The target was a BrnT family toxin from Erwiniaceae.

Target sequence: MPLLYLHHGYTYEWDSKKAQHNLDKHKISFELACEVFDDPNILSTRDLSEIYGEERWQHLGEIKGCVVLLVVSTDRNDNIRIISARKALPKEIGRYRQW

Starting minibinder: QLTAEEAVDELVRRNVRSPTARLALRNIFRRLLQRRRRRRRSGSSPPRLSQRLGDYRIVLSPDGDVSLYDAGGDRELVRAAQ

This is the structural model for those sequences.
């Protein structure tokens, strides 16, 4: 059963074990990751669905006014399912700042 | 009563099923408005601005109207508050 998380008019979901793994590996909780969607300058990019069989999204957004994250999601019904979250790499930060 | 962002949210909610696409299209609209404001400070007539998101395309007209096109070519029209 995925955990449901309501945040600013959107419902997010995730697998609790994957969220814990992401926290251990990247030191980013999925609750914190959802804050990228509050960034008015968020850069969202859709992966080509023909390769994956489902729509995947990459989101570059700044949190806490200081850190750019890369968040990966997919849609599950009306929910945004968080797959992973980590700090953005320098090339990704450059892409976010050029947006 | 609605802000421009709330009006675009309503249009997108009615016409786009993907919650992520709804969010992404709203953010693109916001950025097109920001680009429009920079052009207005120069004193020139505002251009027609557009941006794709997959098969969707959002267009901001010189008049301030917002159009959303989908894979079927359907058109929805929402006026952005200035």
């Amino acid at each position: 059963m995925p955990l449901l998380y309501l945040h600013h008019g959107y419902t997010y979901e995730w697998d609790s074990k994957k969220a814990q793994h992401n926290l251990d590996k990247h030191k980013i909780s999925f609750e914190l990751a959802c804050e990228v969607f509050d960034d008015p300058n968020i850069l969202s990019t859709r992966d080509l669905s023909e390769i994956y069989g489902e729509e995947r999204w990459q989101h570059l957004g700044e949190i806490k006014g200081c850190v750019v994250l890369l968040v990966v999601s997919t849609d599950r019904n009306d929910n945004i399912r968080i797959i992973s979250a980590r700090k953005a790499l320098p090339k990704e930060i450059g892409r976010y700042r050029q947006w | 009563q609605l802000t421009a962002e709330e009006a675009v949210d309503e249009l997108v909610r009615r016409n786009v099923r993907s919650p992520t696409a709804r969010l992404a299209l709203r953010n693109i609209f916001r950025r097109l408005l920001q680009r429009r404001r920079r052009r207005r400070r120069s004193g020139s007539s505002p251009p027609r601005l557009s941006q794709r998101l997959g098969d969707y395309r959002i267009v901001l007209s010189p008049d301030g109207d917002v159009s959303l096109y989908d894979a079927g070519g359907d058109r929805e029209l929402v006026r952005a508050a200035q």

All structures and all changes in binding described here were computed, and none was measured.

The first round made three replacements in the binder, D9E+L23V+N27L, and the design scored above the starting one. On helix 2, Asn27 had touched only the target's Ile42, whereas Leu27 spread across Phe37, Asp39, Pro40 and Ile42, a partly nonpolar patch that probably suited leucine better than an amide. Val23 kept the contacts of Leu23 with the target's Tyr10 and Phe37, and the longer Glu9 reached from helix 1 to hydrogen-bond with that tyrosine. The binder's Arg31 lost a hydrogen bond to the target's Asn41. The credit could not be divided among the replacements, and all three entered the baseline, the best design so far.

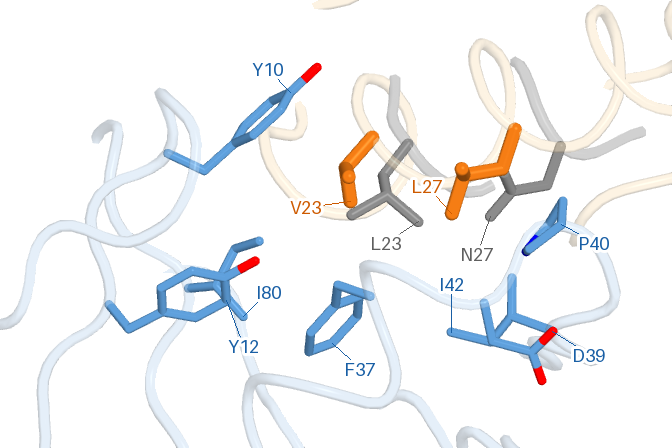
N27L and L23V near the target's Tyr10, Phe37, Pro40 and Ile42, with old side chains in gray, new ones in orange and target residues in blue. In every panel, a dashed line is a polar contact in that particular model; a bond that most other predictions lack is treated as absent in the text.

With A21E+Q34R, round two was predicted to bind better than the baseline. Ala21 had rested against the target's Trp57, and glutamate kept that contact while adding a salt bridge to the target's Arg46. Farther along helix 2, Arg34 lay against the target's Pro40, where Gln34 had found no lasting partner. Either new contact could have helped, and both replacements were carried forward.

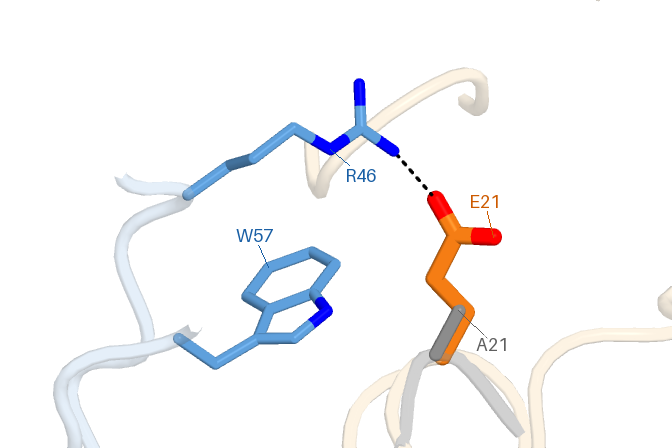
A21E beside the target's Arg46 and Trp57.

Round three, V23I+R26L+L27V, scored below the baseline. Ile23 met the same target residues as valine had, but Leu26 gave up both the hydrogen bond and the packing that Arg26 had made with the target's Tyr10. The shorter Val27 touched only the target's Pro40 and Asn41, letting go of Phe37, Asp39 and Ile42. Those losses seemed to outweigh the restored hydrogen bond from the binder's Arg31 to Asn41, and the baseline stood.

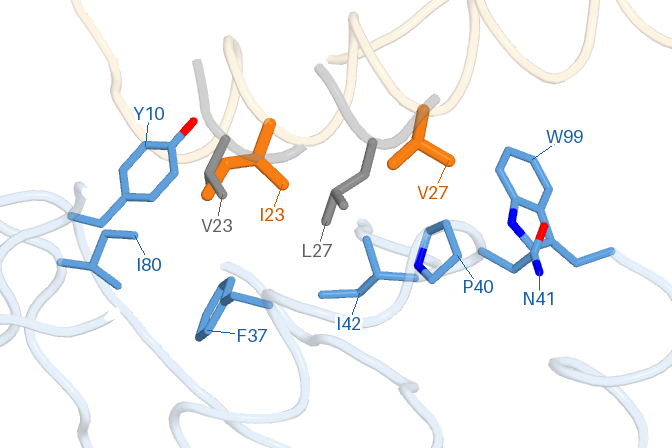
L27V and V23I with the target's Tyr10, Phe37, Pro40, Asn41 and Ile42.

P19A+Q51R came in round four and was expected to be a far weaker binder. Pro19, at the start of helix 2, had nestled among the target's Asp75, Asp78, Asn79 and Ile80, and alanine reached only Asp78. On strand 1, Arg51 lay against the target's Trp99, as Gln51 had. The missing proline ring was the more visible suspect, although the arginine could have contributed. Neither replacement was kept.

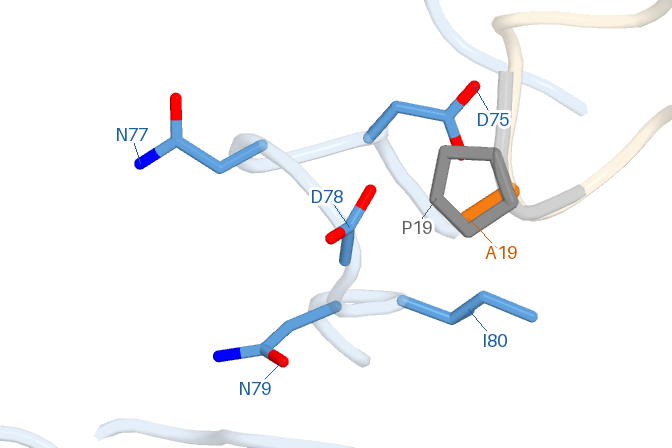
P19A facing the target's Asp75, Asp78, Asn79 and Ile80.

Round five tried P19A+V23A, which scored far below the baseline and was dropped. Ala19 again held only the target's Asp78. Ala23 still touched the target's Tyr10 and Phe37, though a lone methyl group offers aromatic rings less surface than valine does. A new salt bridge from the binder's Arg22 to Asp78 apparently could not make up for shrinking two interface side chains.

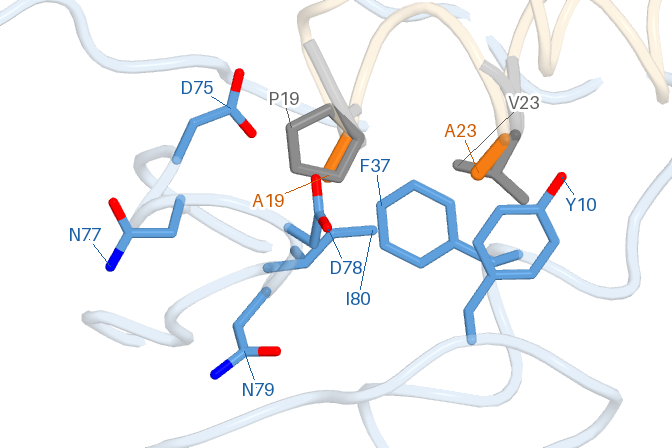
P19A and V23A with the target's Tyr10, Phe37, Asp75, Asp78 and Ile80.

In round six, S18D+P19Q+T20E was predicted to bind worse. Ser18 and Thr20 had both hydrogen-bonded to the target's Asp75, the threonine through its backbone as well as its side chain. Swapping those hydroxyls for carboxylates would be expected to repel the aspartate. The binder adopted a different pose, in which Asp18 and Gln19 had no stable contacts and Glu20 lay against the target's Leu48. The baseline was retained.

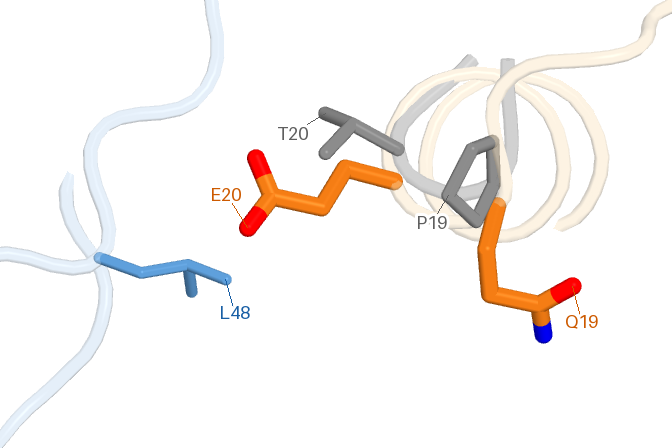
T20E and P19Q with the target's Leu48, the old binder superimposed on the new pose.

The seventh round, L27P+D63E, scored far below the baseline and was discarded. Pro27 kept the target's Ile42 but traded Phe37, Asp39 and Pro40 for Asn41 and Trp99. Proline lacks the amide hydrogen needed in the middle of a helix, so it may have disturbed helix 2. In keeping with that, the binder's Thr20 lost its backbone hydrogen bond to the target's Asp75, and its neighbour Glu21 lost the salt bridge. Loop position 63 made no lasting contact with either side chain.

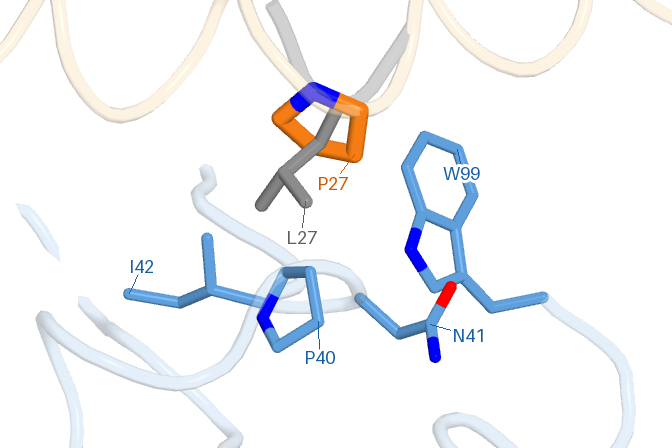
L27P near the target's Pro40, Asn41, Ile42 and Trp99, with the old binder overlaid on the new pose.

Round eight introduced T20H+R22M, giving what was expected to be a much weaker binder. It could not be placed reliably on the target, so there were no new contacts to interpret. Arg22 had only grazed the target's Tyr10 and Asp78, while Thr20 had held Asp75 and leaned on Trp57, which made the bulky histidine the likelier cause. Both replacements were set aside.

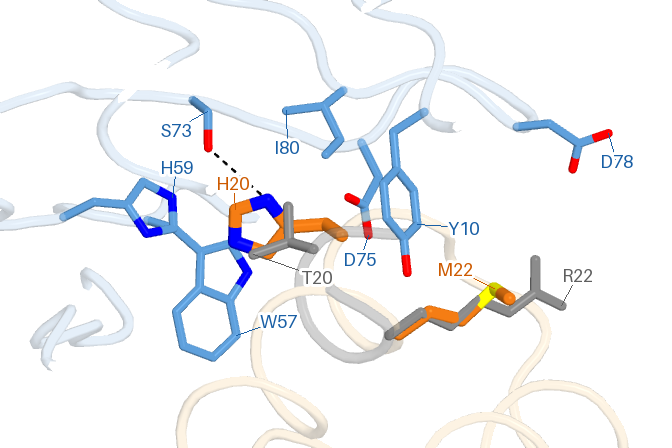
T20H and R22M with the target's Tyr10, Trp57, Asp75 and Asp78.

L33A+S44E, in round nine, scored above the baseline and took its place. Neither binder position, 33 on helix 2 or 44 in a loop, made a persistent contact with the target before or after. Alanine removed some hydrophobic bulk and glutamate added a negative charge to an arginine-rich binder, but the contacts did not explain the gain.

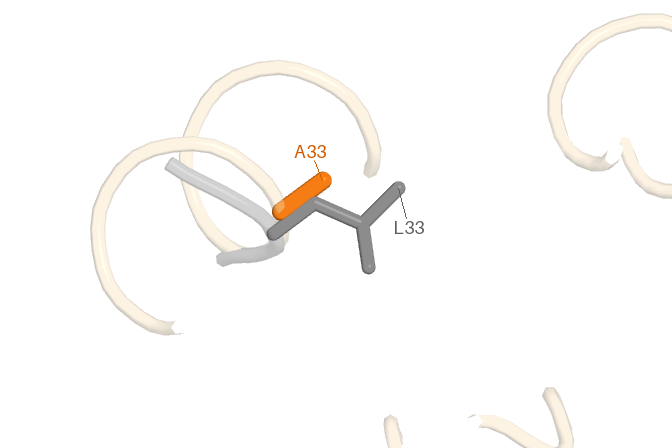
L33A on the binder, with no target residue near enough to be drawn.

Against this new baseline, round ten's P19A+R37L was predicted to bind worse. Ala19 lost the target's Asp75, Asn79 and Ile80, and the binder's Arg22 again paired with the target's Asp78. Binder position 37 did not engage the target as either arginine or leucine, so the lost proline packing was the simplest explanation. The pair was not kept.

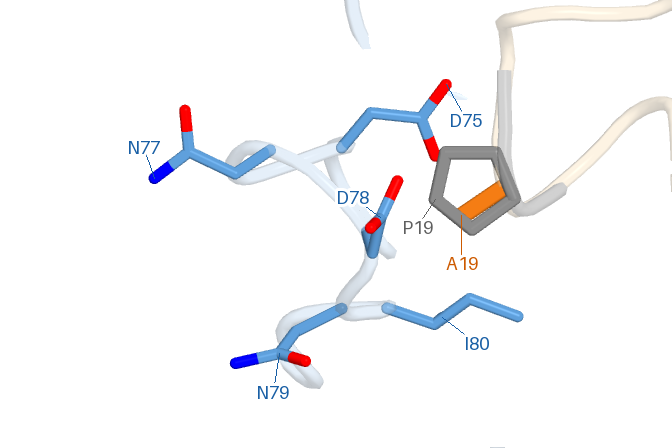
P19A beside the target's Asp75 and the stretch from Asn77 to Ile80.

Round eleven, S18L+T20V, scored far below the baseline and went no further. No dependable pose emerged. Valine is nearly the shape of threonine, with a methyl in place of the hydroxyl, and leucine likewise removed the hydroxyl of Ser18. Neither side chain could then hydrogen-bond to the target's Asp75, which probably mattered, although the extra bulk at position 18 could also have played a part.

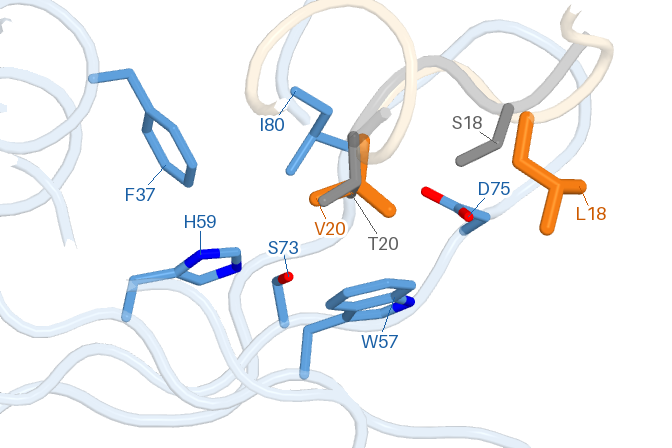
T20V and S18L with the target's Trp57, His59, Ser73 and Asp75.

Round twelve repeated P19A+Q51R on the newer baseline, and the design was once more predicted to bind far worse. Ala19 retained only the target's Asp78, and Arg51 stayed on the target's Trp99. Added contacts from the binder's Arg22 to Asp78 and from its Val23 to the target's Ile80 did not rescue it. The drop exceeded that of round ten, hinting that Arg51 carried a cost the contacts did not reveal. The baseline stayed.

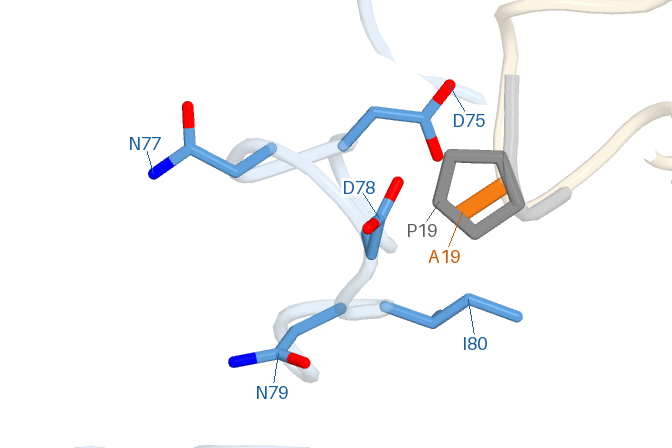
P19A and the target's Asp75, Asn77, Asp78, Asn79 and Ile80.

A far weaker binder was expected from T20I+E21N in round thirteen, and it was rejected. The modelled placement was too uncertain to read. On chemical grounds, isoleucine could not supply the hydroxyl that Thr20 had offered the target's Asp75, and neutral asparagine could not reproduce the salt bridge from Glu21 to the target's Arg46, so two adjacent polar links were presumably lost together.

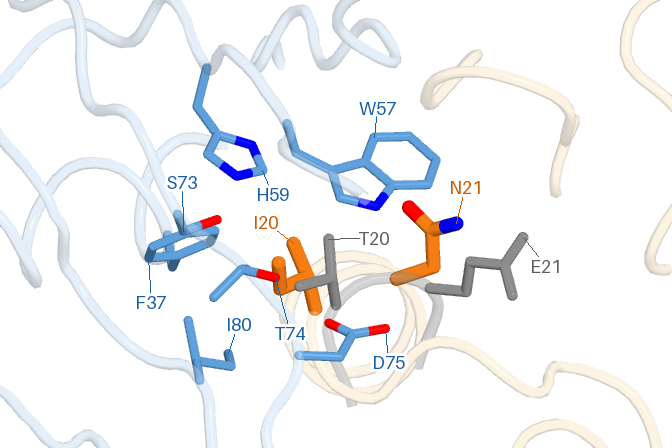
T20I and E21N with the target's Phe37, Trp57, Asp75 and Ile80.

In round fourteen, L27A+Q51K scored far below the baseline. Leu27 had by now covered the target's Phe37, Asp38, Asp39, Pro40 and Ile42, and alanine merely brushed the last two. Lys51 remained against the target's Trp99, but nearby the binder's Leu53 lost the target's Ser44, and the binder's Asp55 lost a salt bridge to Arg46. Uncovering the leucine's patch was a plausible cause, though not an isolated one, and neither replacement survived.

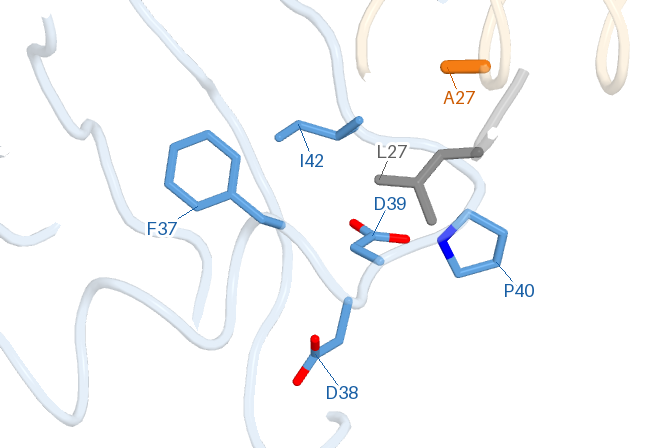
L27A opposite the target's Phe37, Asp38, Asp39, Pro40 and Ile42.

E21A+P47L, the fifteenth round, was predicted to bind worse and was left behind. Returning to alanine at position 21 removed both the salt bridge to the target's Arg46 and the contact with Trp57, and the binder's Leu27 also slipped off the target's Asp38. Loop position 47 had no regular partner on the target either way. This supported the idea that Glu21 had contributed in round two.

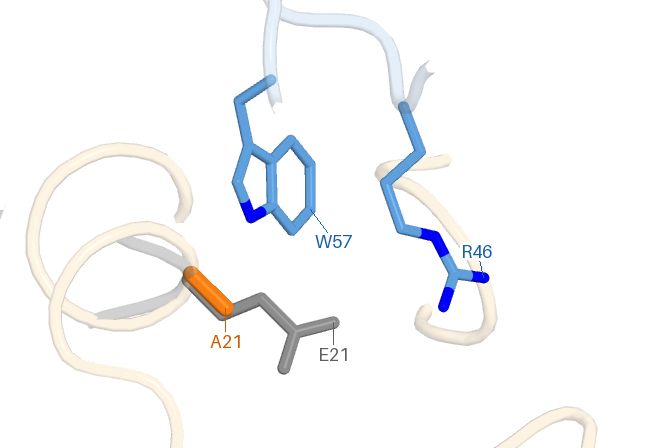
E21A next to the target's Arg46 and Trp57.

Round sixteen combined T20L+L27N and scored far below the baseline. In a shifted pose, Leu20 touched the target's Phe37, Trp57, Thr74, Asp75 and Ile80 but made neither of the threonine's hydrogen bonds. Asn27 hydrogen-bonded to the backbone of the target's Ile42 and reached Trp99, while abandoning the stretch from Phe37 to Pro40. The design had put a nonpolar group against a carboxylate and an amide on a partly nonpolar patch, and the new contacts apparently could not compensate. It was not adopted.

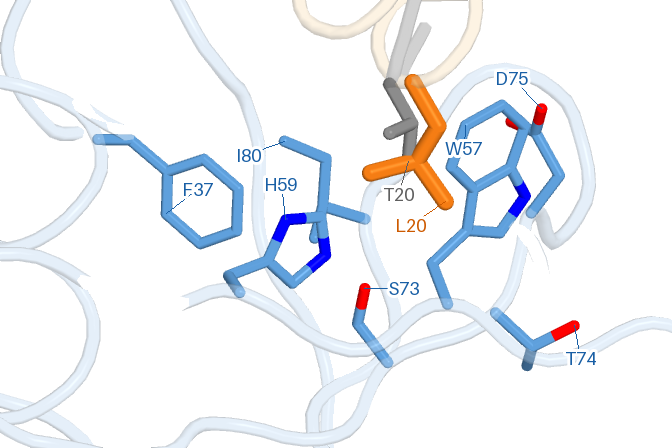
T20L among the target's Phe37, Trp57, Thr74, Asp75 and Ile80.

With R34D+G54Y, round seventeen was expected to be a much weaker binder, leaving the baseline unchanged. The short Asp34 scarcely reached the target's Pro40 and brought negative charge toward an already acidic stretch. Tyr54 settled against the target's Trp57, which glycine had only skimmed, but the binder's Leu53 lost that tryptophan and the target's Ser44, and the binder's Gln51 left Trp99. The large ring may have pushed strand 1 out of place.

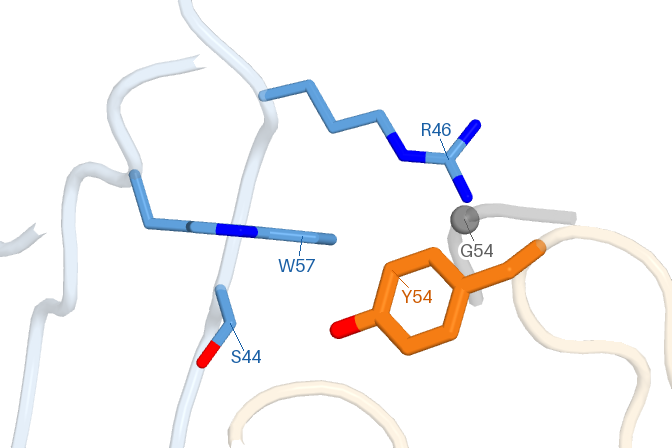
G54Y near the target's Ser44, Arg46 and Trp57.

The best design overall was the one from round nine, carrying D9E+A21E+L23V+N27L+L33A+Q34R+S44E. It scored far above the starting design, and its interface was predicted with confidence.

Final sequence: QLTAEEAVEELVRRNVRSPTERVALRLIFRRLARRRRRRRRSGESPPRLSQRLGDYRIVLSPDGDVSLYDAGGDRELVRAAQ

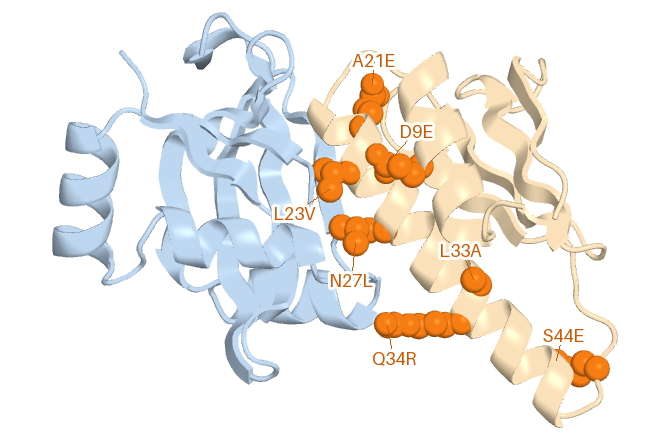
The whole final complex, with the target in pale blue, the binder in pale orange and the side chains that differ from the start as orange spheres.

Taken together, the predictions favored an interface carried mainly by helix 2, although replacements always came in groups and each position's role was inferred. At the start of the helix they favored small hydroxyl side chains, Ser18 and Thr20, to hydrogen-bond with the target's Asp75, and Pro19 to fit against the target's Asp78, Asn79 and Ile80. They preferred glutamate at 21, to pair with the target's Arg46 beside Trp57, and leucine at 27, to span the target's surface from Phe37 to Ile42. A medium-sized nonpolar residue such as valine served at 23, against the target's Tyr10 and Phe37. Around this core, the binder's Arg31 and Gln51 met the target's Trp99, its Arg34 met Pro40, its Leu53 met Ser44 and Trp57, and its Asp55 gave Arg46 a second acidic partner.

The predictions went against designs that put acidic, bulky or nonpolar side chains in place of the hydroxyls at 18 and 20, replaced Pro19, removed the charge at 21, or put a smaller residue, an amide or proline at 27. Designs with a positive charge at 51, leucine at 26, or aspartate at 34 together with tyrosine at 54 were also disfavored, although their share of the loss was less certain.